Design review of a minibinder against a desulfoferrodoxin domain protein

The target is a desulfoferrodoxin ferrous iron-binding domain-containing protein from Bacillota, possibly a single domain of it: MLYEPKFYKCGVCDAILESITPHCCDDLTCCGKPMELLKANELIALEEKHLPIVKREGNNLTVCVGRVLHPMSKEHSIQWIEVKSKYLEQRITLKKGDDPIATFEVPENVPVTVYSYCNLHGLWKTMS

The starting binder is: GRPTAEEIMRNVRLEFDEDGRLEVYILEDGKWEPYGWIKPENIFIAFIVILDDEGYTEEEIAKAMKVLAEKVEEAERAAQ

Structure prediction before any mutation:
């Protein structure tokens, strides 16, 4: 079965942690406080600019966030896009002035989960 | 019902900014509403992915990209 990572956020310093392997610990702390376990796709009303959409063409998988492009300002932006398969994990970090678009090399017919993270509106995912 | 992919692109307006990005406006209810900013090298692939997600065929998208290309050329001429 494909392992699905957990993502944690510090409410003080905004650090994001991602689990690489399954784990049983559930009391992670940062800056003296429990970290928040992020749940993907919680803010359904904001889906149109946040849910990643994908298009495959051969071994290229292009991700666009979202079906209406997300802002990429200093204050409000998609911070990173990640594509995870059983065999490979790829992540691109985005910064102010980048477009919320990236192309990844993924073999045809290999299932992936695509994540994106908005600094204001949290974690989002799409399966492909 | 829904608009054709070509009609969607006809309702797009593009203007270059000082930094060489495209300002994108979408016509909604008779008004040009800001859609966002995008680098010119990314505008085609972005709308290809968006239209594909909306269920348009490759043929429909190809026709829409010809319309989008005309819009980019218009914006290029206006910026000179």
């Amino acid at each position: 079965m494909l392992y699905e990572p957990k993502f944690y956020k510090c409410g003080v310093c905004d650090a994001i942690l991602e689990s690489i392997t399954p784990h049983c610990c559930d009391d992670l702390t940062c800056c003296g406080k429990p970290m928040e376990l992020l749940k993907a796709n919680e803010l359904i009303a904001l889906e149109e600019k946040h849910l990643p959409i994908v298009k495959r063409e051969g071994n290229n998988l292009t991700v666009c966030v979202g079906r209406v492009l997300h802002p990429m300002s200093k204050e409000h932006s998609i911070q990173w896009i990640e594509v995870k398969s059983k065999y490979l994990e790829q992540r691109i970090t985005l910064k102010k002035g980048d477009d919320p678009i990236a192309t990844f090399e993924v073999p045809e017919n290999v299932p992936v989960t695509v994540y994106s993270y908005c600094n204001l509106h949290g974690l989002w995912k799409t399966m492909s | 019902g829904r608009p054709t992919a070509e009609e969607i692109m006809r309702n797009v307006r593009l203007e270059f900014d000082e930094d060489g990005r495209l300002e994108v406006y979408i016509l909604e209810d008779g008004k040009w509403e800001p859609y966002g900013w995008i680098k010119p090298e990314n505008i085609f692939i972005a709308f290809i992915v968006i239209l594909d997600d909306e269920g348009y065929t490759e043929e429909e998208i190809a026709k829409a990209m010809k319309v989008l290309a005309e819009k980019v050329e218009e914006a290029e001429r206006a910026a000179q």

All structures and binding outcomes here are predictions from modeled complexes, not measurements.

Looking at the binder swaps p.Arg21Tyr, p.Asp53Ser, p.Glu54Gln and p.Lys66Ile together, the predicted verdict is unfavorable. On strand 2, Tyr21 keeps arginine's contact with target Gly97 and adds a hydrogen bond to its backbone. On helix 2, Ser53 still meets target Ile53, while Gln54, like Ile66 on helix 3, has no lasting partner. These contacts do not explain the loss, and the starting binder remains the working design.

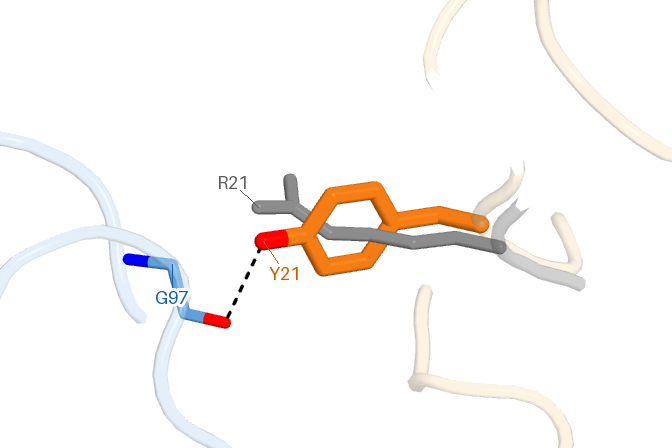
The p.Arg21Tyr swap beside target Gly97, with the old side chain gray, the new one orange and the target blue. Each close-up shows one of several predicted models, with close polar atoms joined by dashes; only those that persist from model to model count as bonds in the text.

With p.Val49Leu, the modeled complex seems far more loosely bound. Val49, on helix 2, sits against target Ile53, Lys55, Thr62 and Cys64. Leucine trades target Ile53 for Val63, and binder Asp52 stops packing against target Lys55. This strand surface probably fits compact valine better than a longer side chain.

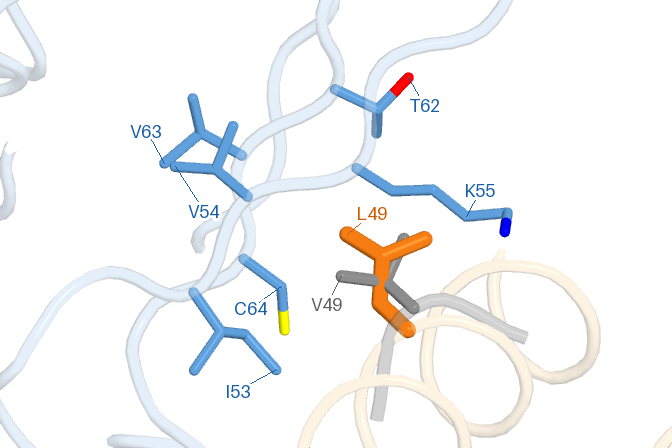
The p.Val49Leu swap among target Ile53, Lys55, Thr62, Val63 and Cys64.

Where p.Tyr35Phe and p.Ile38Thr are made on strand 3, predicted affinity slips. Phe35 covers target Val68 and Leu69 as tyrosine does, but Thr38 only grazes target Leu69 and Asp99, where isoleucine packs. The smaller, more polar threonine is the likelier cause, though the swaps are not separated.

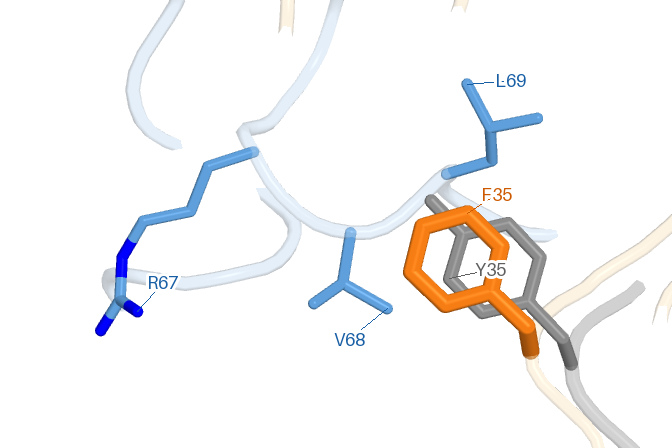
The p.Tyr35Phe swap beside target Arg67, Val68 and Leu69.

The helix 2 swap p.Glu54Tyr is expected to improve binding. Glutamate hardly reaches target Arg67, whereas tyrosine lies against it, and neighboring binder Asp53 gains a salt bridge and a backbone hydrogen bond with that arginine. The ring may steady the flexible side chain where the aspartate can engage it. This variant becomes the working design.

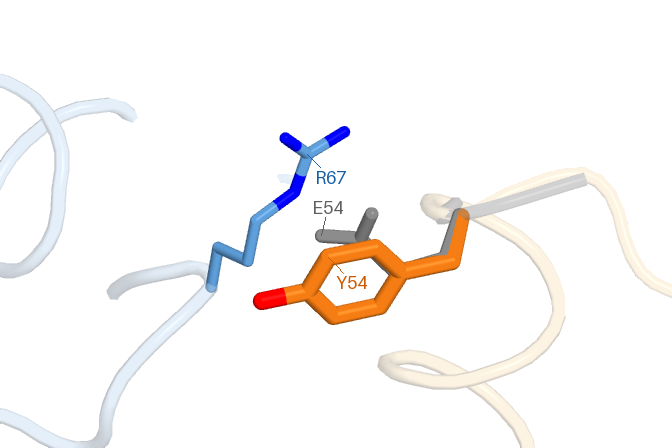
The p.Glu54Tyr swap beside target Arg67.

For p.Ile38Ala, the computed verdict is strongly unfavorable. Isoleucine rests against target Asp99, while alanine only brushes that residue and Leu69. Binder Ala46 picks up contact with target Leu69, but this apparently cannot replace the bulk removed from strand 3.

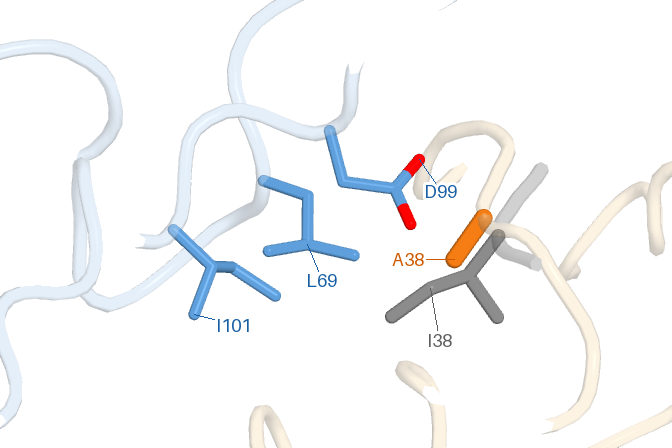
The p.Ile38Ala swap near target Leu69, Asp99 and Ile101.

With p.Ile45Leu, p.Val49Leu, p.Asp52Glu and p.Tyr54Gln, all on helix 2, predicted binding is far looser. The binder cannot be placed reliably, so its new contacts are unknown. The swaps alter the valine on the target's strands, the aspartate paired with target Lys55 and the ring against target Arg67. Leu49 is already costly alone and probably contributes.

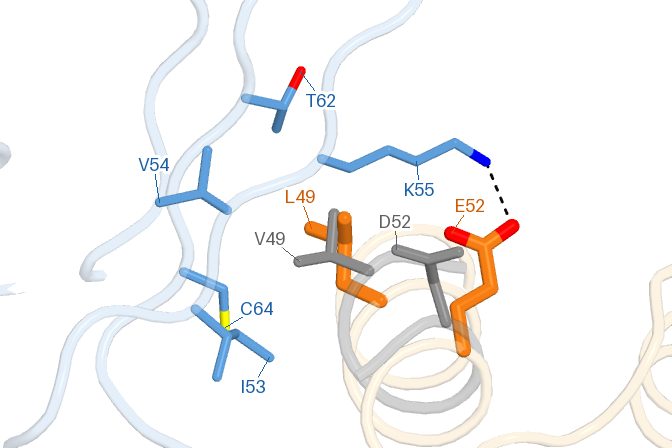
The p.Val49Leu and p.Asp52Glu swaps with target Ile53, Lys55, Thr62 and Cys64.

Where p.Tyr35Trp is made, computed affinity is roughly preserved. Either ring lies on target Val68 and Leu69, and the larger indole finds no additional partner here. The working design keeps Tyr35.

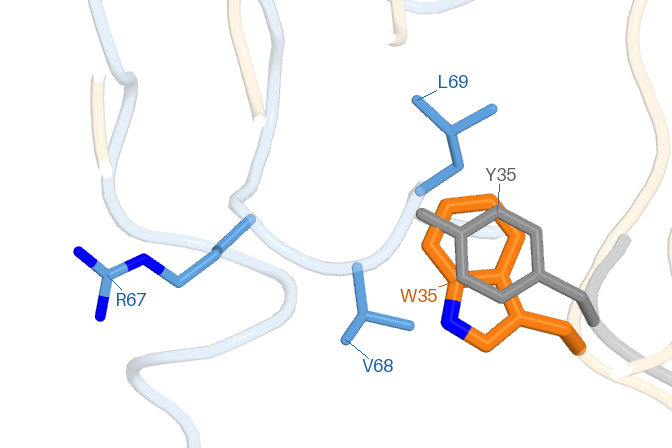
The p.Tyr35Trp swap beside target Arg67, Val68 and Leu69.

Together, p.Glu23Tyr and p.Tyr35His are expected to improve binding. Position 23, on strand 2, has no stable target contact before or after. The smaller His35 keeps target Val68 but releases Leu69. Elsewhere, binder Trp37 reaches target Pro71, and binder Ile50 leaves target Cys64. The new tryptophan packing may account for the gain, but neither swap can be credited alone. Both enter the working design.

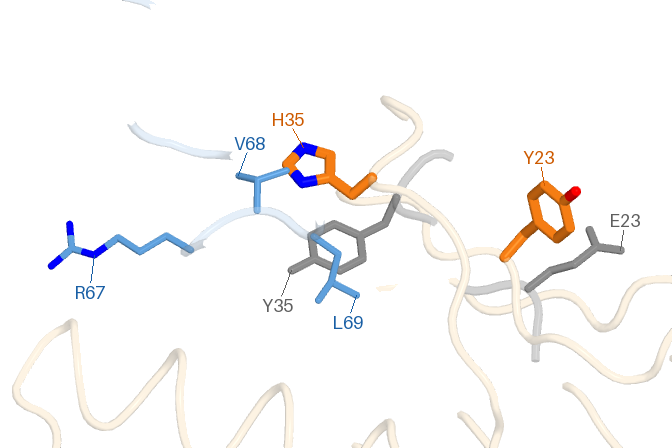
The p.Tyr35His and p.Glu23Tyr swaps with target Arg67, Val68 and Leu69.

Looking at p.Met9Ala with p.His35Trp, the predicted verdict is unfavorable. Position 9 lies on helix 1, without a steady target partner. Trp35 adds target Leu69 to histidine's Val68 contact, and binder Ile50 regains target Cys64, but binder Trp37 comes off target Pro71 and Met72. That lost nonpolar packing may outweigh the gains.

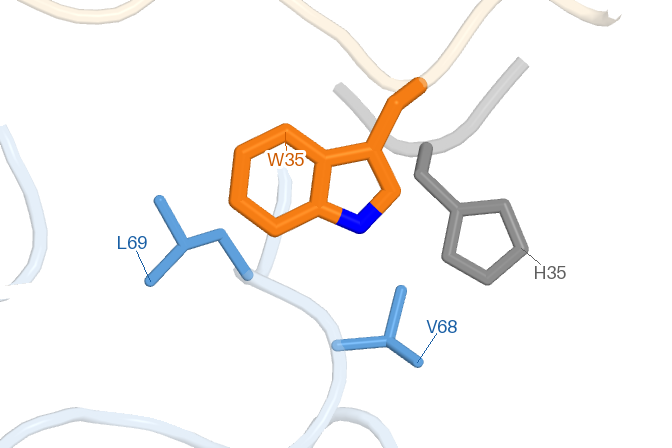
The p.His35Trp swap beside target Val68 and Leu69.

With p.Met9Ala alone, the modeled complex also seems more loosely bound. Neither residue engages the target, yet the same changes appear at binder Trp37 and Ile50. This suggests an indirect effect through the binder's own packing, and it means Trp35 need not be responsible for the preceding loss.

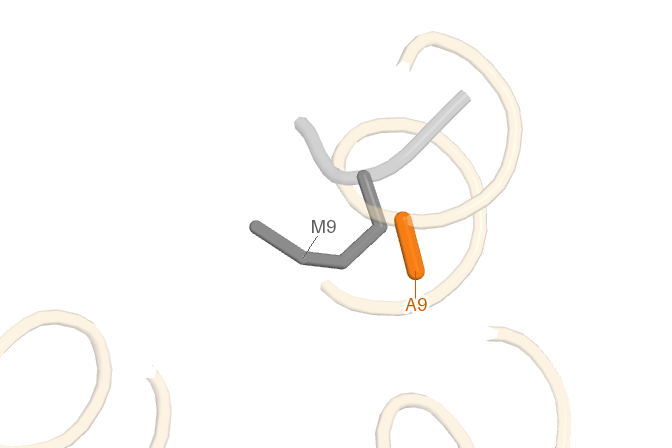
The p.Met9Ala swap, with no target residue close enough to draw.

Where p.Arg21Tyr and p.Val49Ile are made, predicted affinity drops. Tyr21 preserves arginine's packing and hydrogen bond at target Gly97, and Ile49 meets the same target residues as valine. The contacts leave the drop unexplained, although lost positive charge or extra bulk against the strands could matter.

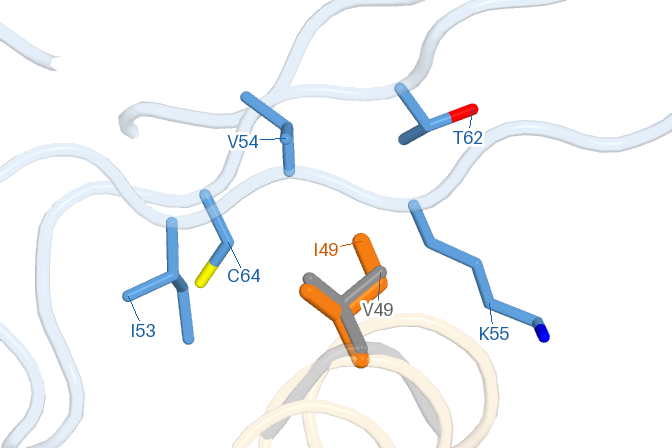
The p.Val49Ile swap among target Ile53, Lys55, Thr62 and Cys64.

The combination of p.Arg21His, p.Asn42Leu, p.Ile45Val and p.Ile48Leu is expected to weaken binding greatly. No dependable bound arrangement emerges. In the working design, Arg21 hydrogen bonds to target Gly97, while on helix 2 Asn42 bonds to target Asp99, Ile45 skims Thr62 and Ile48 leans on Lys55. Leucine cannot supply asparagine's side-chain hydrogen bond, which is one plausible cause among several.

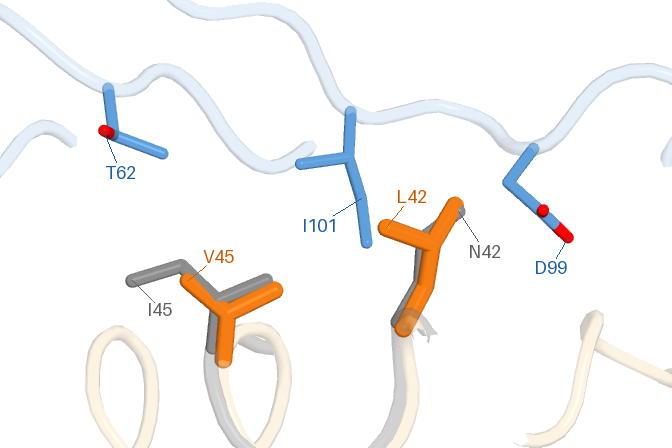
The p.Asn42Leu and p.Ile45Val swaps with target Thr62, Asp99 and Ile101.

For p.Asn42Glu with p.Ile50His, the computed verdict is strongly unfavorable. Again the binder's placement is uncertain. Glutamate would put a negative charge where asparagine bonds to target Asp99, and histidine would put a polar ring where isoleucine meets target Ile53 and Arg67. Either could unseat helix 2.

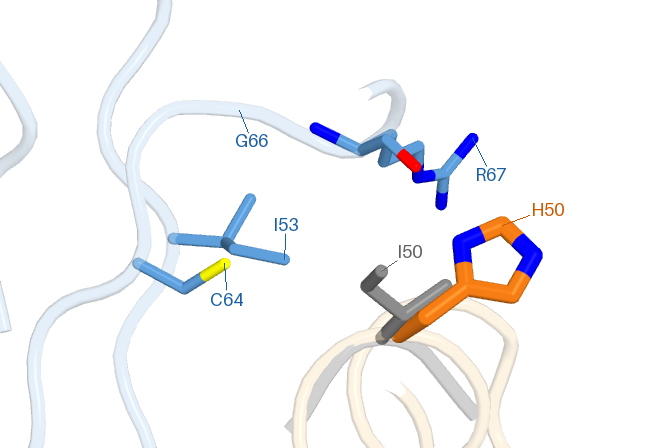
The p.Ile50His swap, laid onto the earlier pose, near target Ile53, Cys64, Gly66 and Arg67.

With p.Arg21His, p.His35Gly, p.Ala46Val and p.Val49Ile, the modeled complex seems much more loosely bound. His21 loses the hydrogen bond to target Gly97, and Gly35 has no side chain to cover target Val68. Val46 makes firmer contact with target Leu69 and Ile49 keeps valine's partners, but binder Trp37 and Ile50 lose target Pro71 and Ile53, respectively. Added bulk on the helix apparently fails to offset these losses.

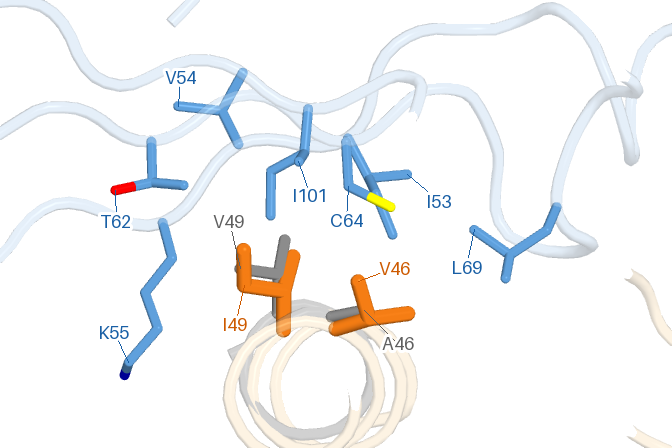
The p.Val49Ile and p.Ala46Val swaps near target Ile53, Lys55, Cys64 and Leu69.

Where p.Arg21Gln, p.Ile38Glu, p.Ile48Asp and p.Asp53Val are made, predicted affinity falls sharply. Gln21 disengages, Glu38 leaves target Leu69 for Gly97 and a backbone hydrogen bond with Asp99, and Val53 gives up aspartate's polar links to target Arg67. Asp48 forms a salt bridge with target Lys55, but the binder shifts, moving its Trp37 off target Pro71 and Met72. Added negative charge near target Asp99 may help drive that shift.

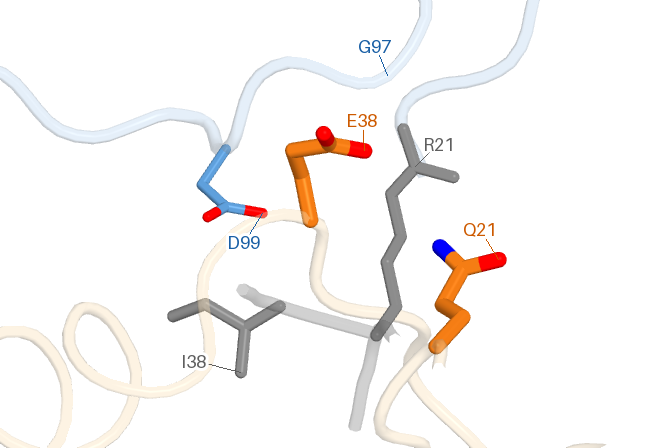
The p.Ile38Glu and p.Arg21Gln swaps near target Gly97 and Asp99, with the old binder laid onto the new pose.

Together, p.Met9Ala, p.Glu28Val, p.His35Trp and p.Tyr54Glu are expected to improve binding. Where histidine meets only target Val68, Trp35 covers Val68 and Leu69, hydrogen bonds to the backbone of Arg67 and pairs its own backbone with that of Leu69. Binder Ile45 also settles onto target Thr62. These gains seem to outweigh several costs: Glu54 leaves target Arg67, Trp37 leaves target Pro71 and Met72, Ile50 leaves target Ile53, and binder Glu58 approaches the like-charged target Glu57.

Neither Ala9 nor Val28, on strand 2, holds the target. Since Ala9 with Trp35 is unfavorable earlier, Val28, the restored Glu54 or both probably enable the new fit. All four swaps pass into the working design.

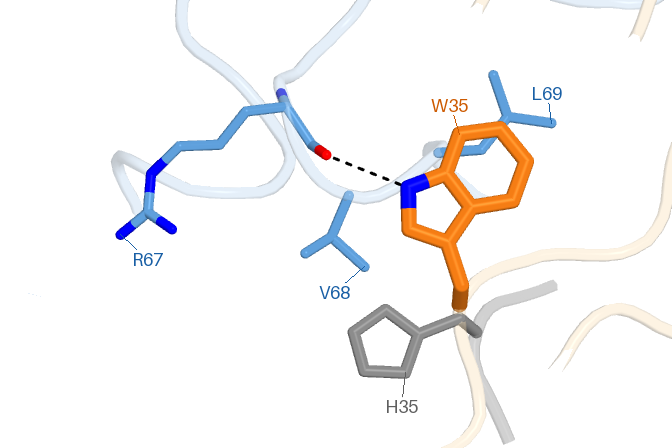
The p.His35Trp swap beside target Arg67, Val68 and Leu69.

Looking at p.Arg13Lys, p.Tyr23Glu, p.Trp35Tyr and p.Ile43Val, the predicted verdict is strongly unfavorable. Positions 13, 23 and 43 have no lasting target contact in either form. Tyr35 still covers target Val68 and Leu69 and bonds to the Leu69 backbone, but loses the bond to Arg67. Binder Arg21 loses its hydrogen bond to target Gly97 and its salt bridge with Asp99. A new salt bridge from binder Lys39 to target Asp98 and restored packing of Ile50 on target Ile53 apparently do not compensate.

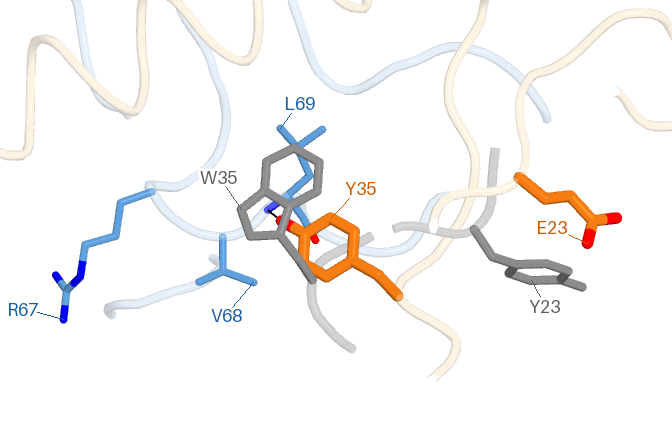
The p.Trp35Tyr and p.Tyr23Glu swaps with target Arg67, Val68 and Leu69.

With p.Ile38Gln, the modeled complex seems far more loosely bound. Glutamine keeps target Asp99 but loses Leu69, which binder Ala46 now touches. Binder Trp35 loses its hydrogen bonds to target Arg67 and Leu69, and binder Lys39 no longer packs against target Asp99. Isoleucine's branched, nonpolar bulk appears to support the fit against both target loops.

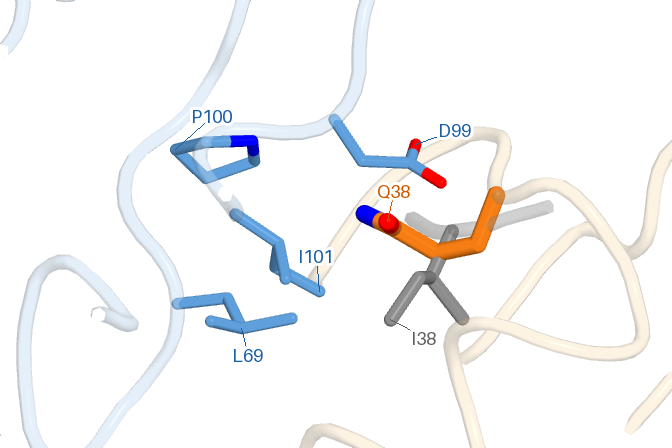
The p.Ile38Gln swap near target Leu69, Asp99, Pro100 and Ile101.

Where p.Trp35Tyr is made alone, computed affinity falls steeply. Tyrosine retains only target Val68, giving up the Leu69 packing and the hydrogen bonds to the loop backbone, although binder Ile50 recovers target Ile53. The two rings are about equivalent in an earlier setting, so tryptophan's advantage probably depends on a fit that lets those bonds form.

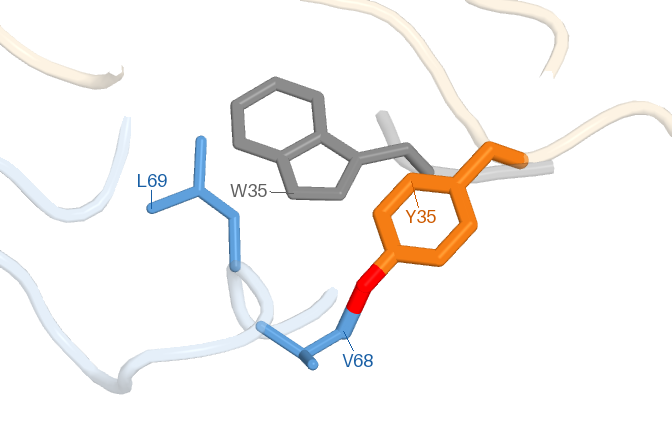
The p.Trp35Tyr swap near target Val68 and Leu69, with the old binder laid onto the new pose.

The best design overall carries p.Met9Ala, p.Glu23Tyr, p.Glu28Val and p.Tyr35Trp relative to the start. It is predicted to bind far better than the starting binder, through a confidently modeled interface. Its sequence is: GRPTAEEIARNVRLEFDEDGRLYVYILVDGKWEPWGWIKPENIFIAFIVILDDEGYTEEEIAKAMKVLAEKVEEAERAAQ

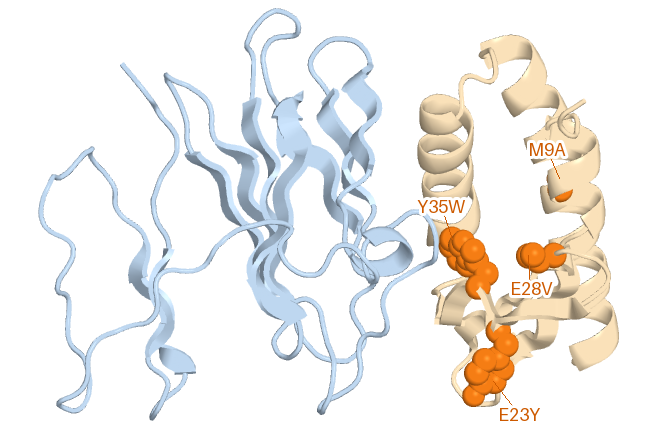
The final complex, with the target pale blue, the binder pale orange and side chains that differ from the start as orange spheres.

The predictions favor a binder that holds two target loops and the neighboring strands. At the target loop from Arg67 to Leu69, they favor binder Trp35, positioned to combine ring packing with hydrogen bonds to the backbone. Binder Ile38 spans target Leu69 and Asp99 and is best kept bulky and nonpolar, since alanine and glutamine each cost heavily. Around target Gly97 and Asp99, the preferred partners are hydrogen bond donors and positive charge, supplied by binder Arg21, Asn42 and the Lys39 backbone, although none is tested alone.

On the target's strands, the models favor compact Val49, with binder Ile45 on target Thr62 and binder Ile48 and Asp52 against target Lys55. Binder Ile50 and Asp53 meet target Arg67 and Ile53, respectively. Tyr54 helps in one setting but is absent from the best design. The predictions argue against enlarging binder position 49, shrinking position 38 or making it polar, and, less certainly, placing acids near target Asp99. Binder positions without target contacts, such as 9, can also alter predicted binding, so each swap is best judged in the sequence that will carry it.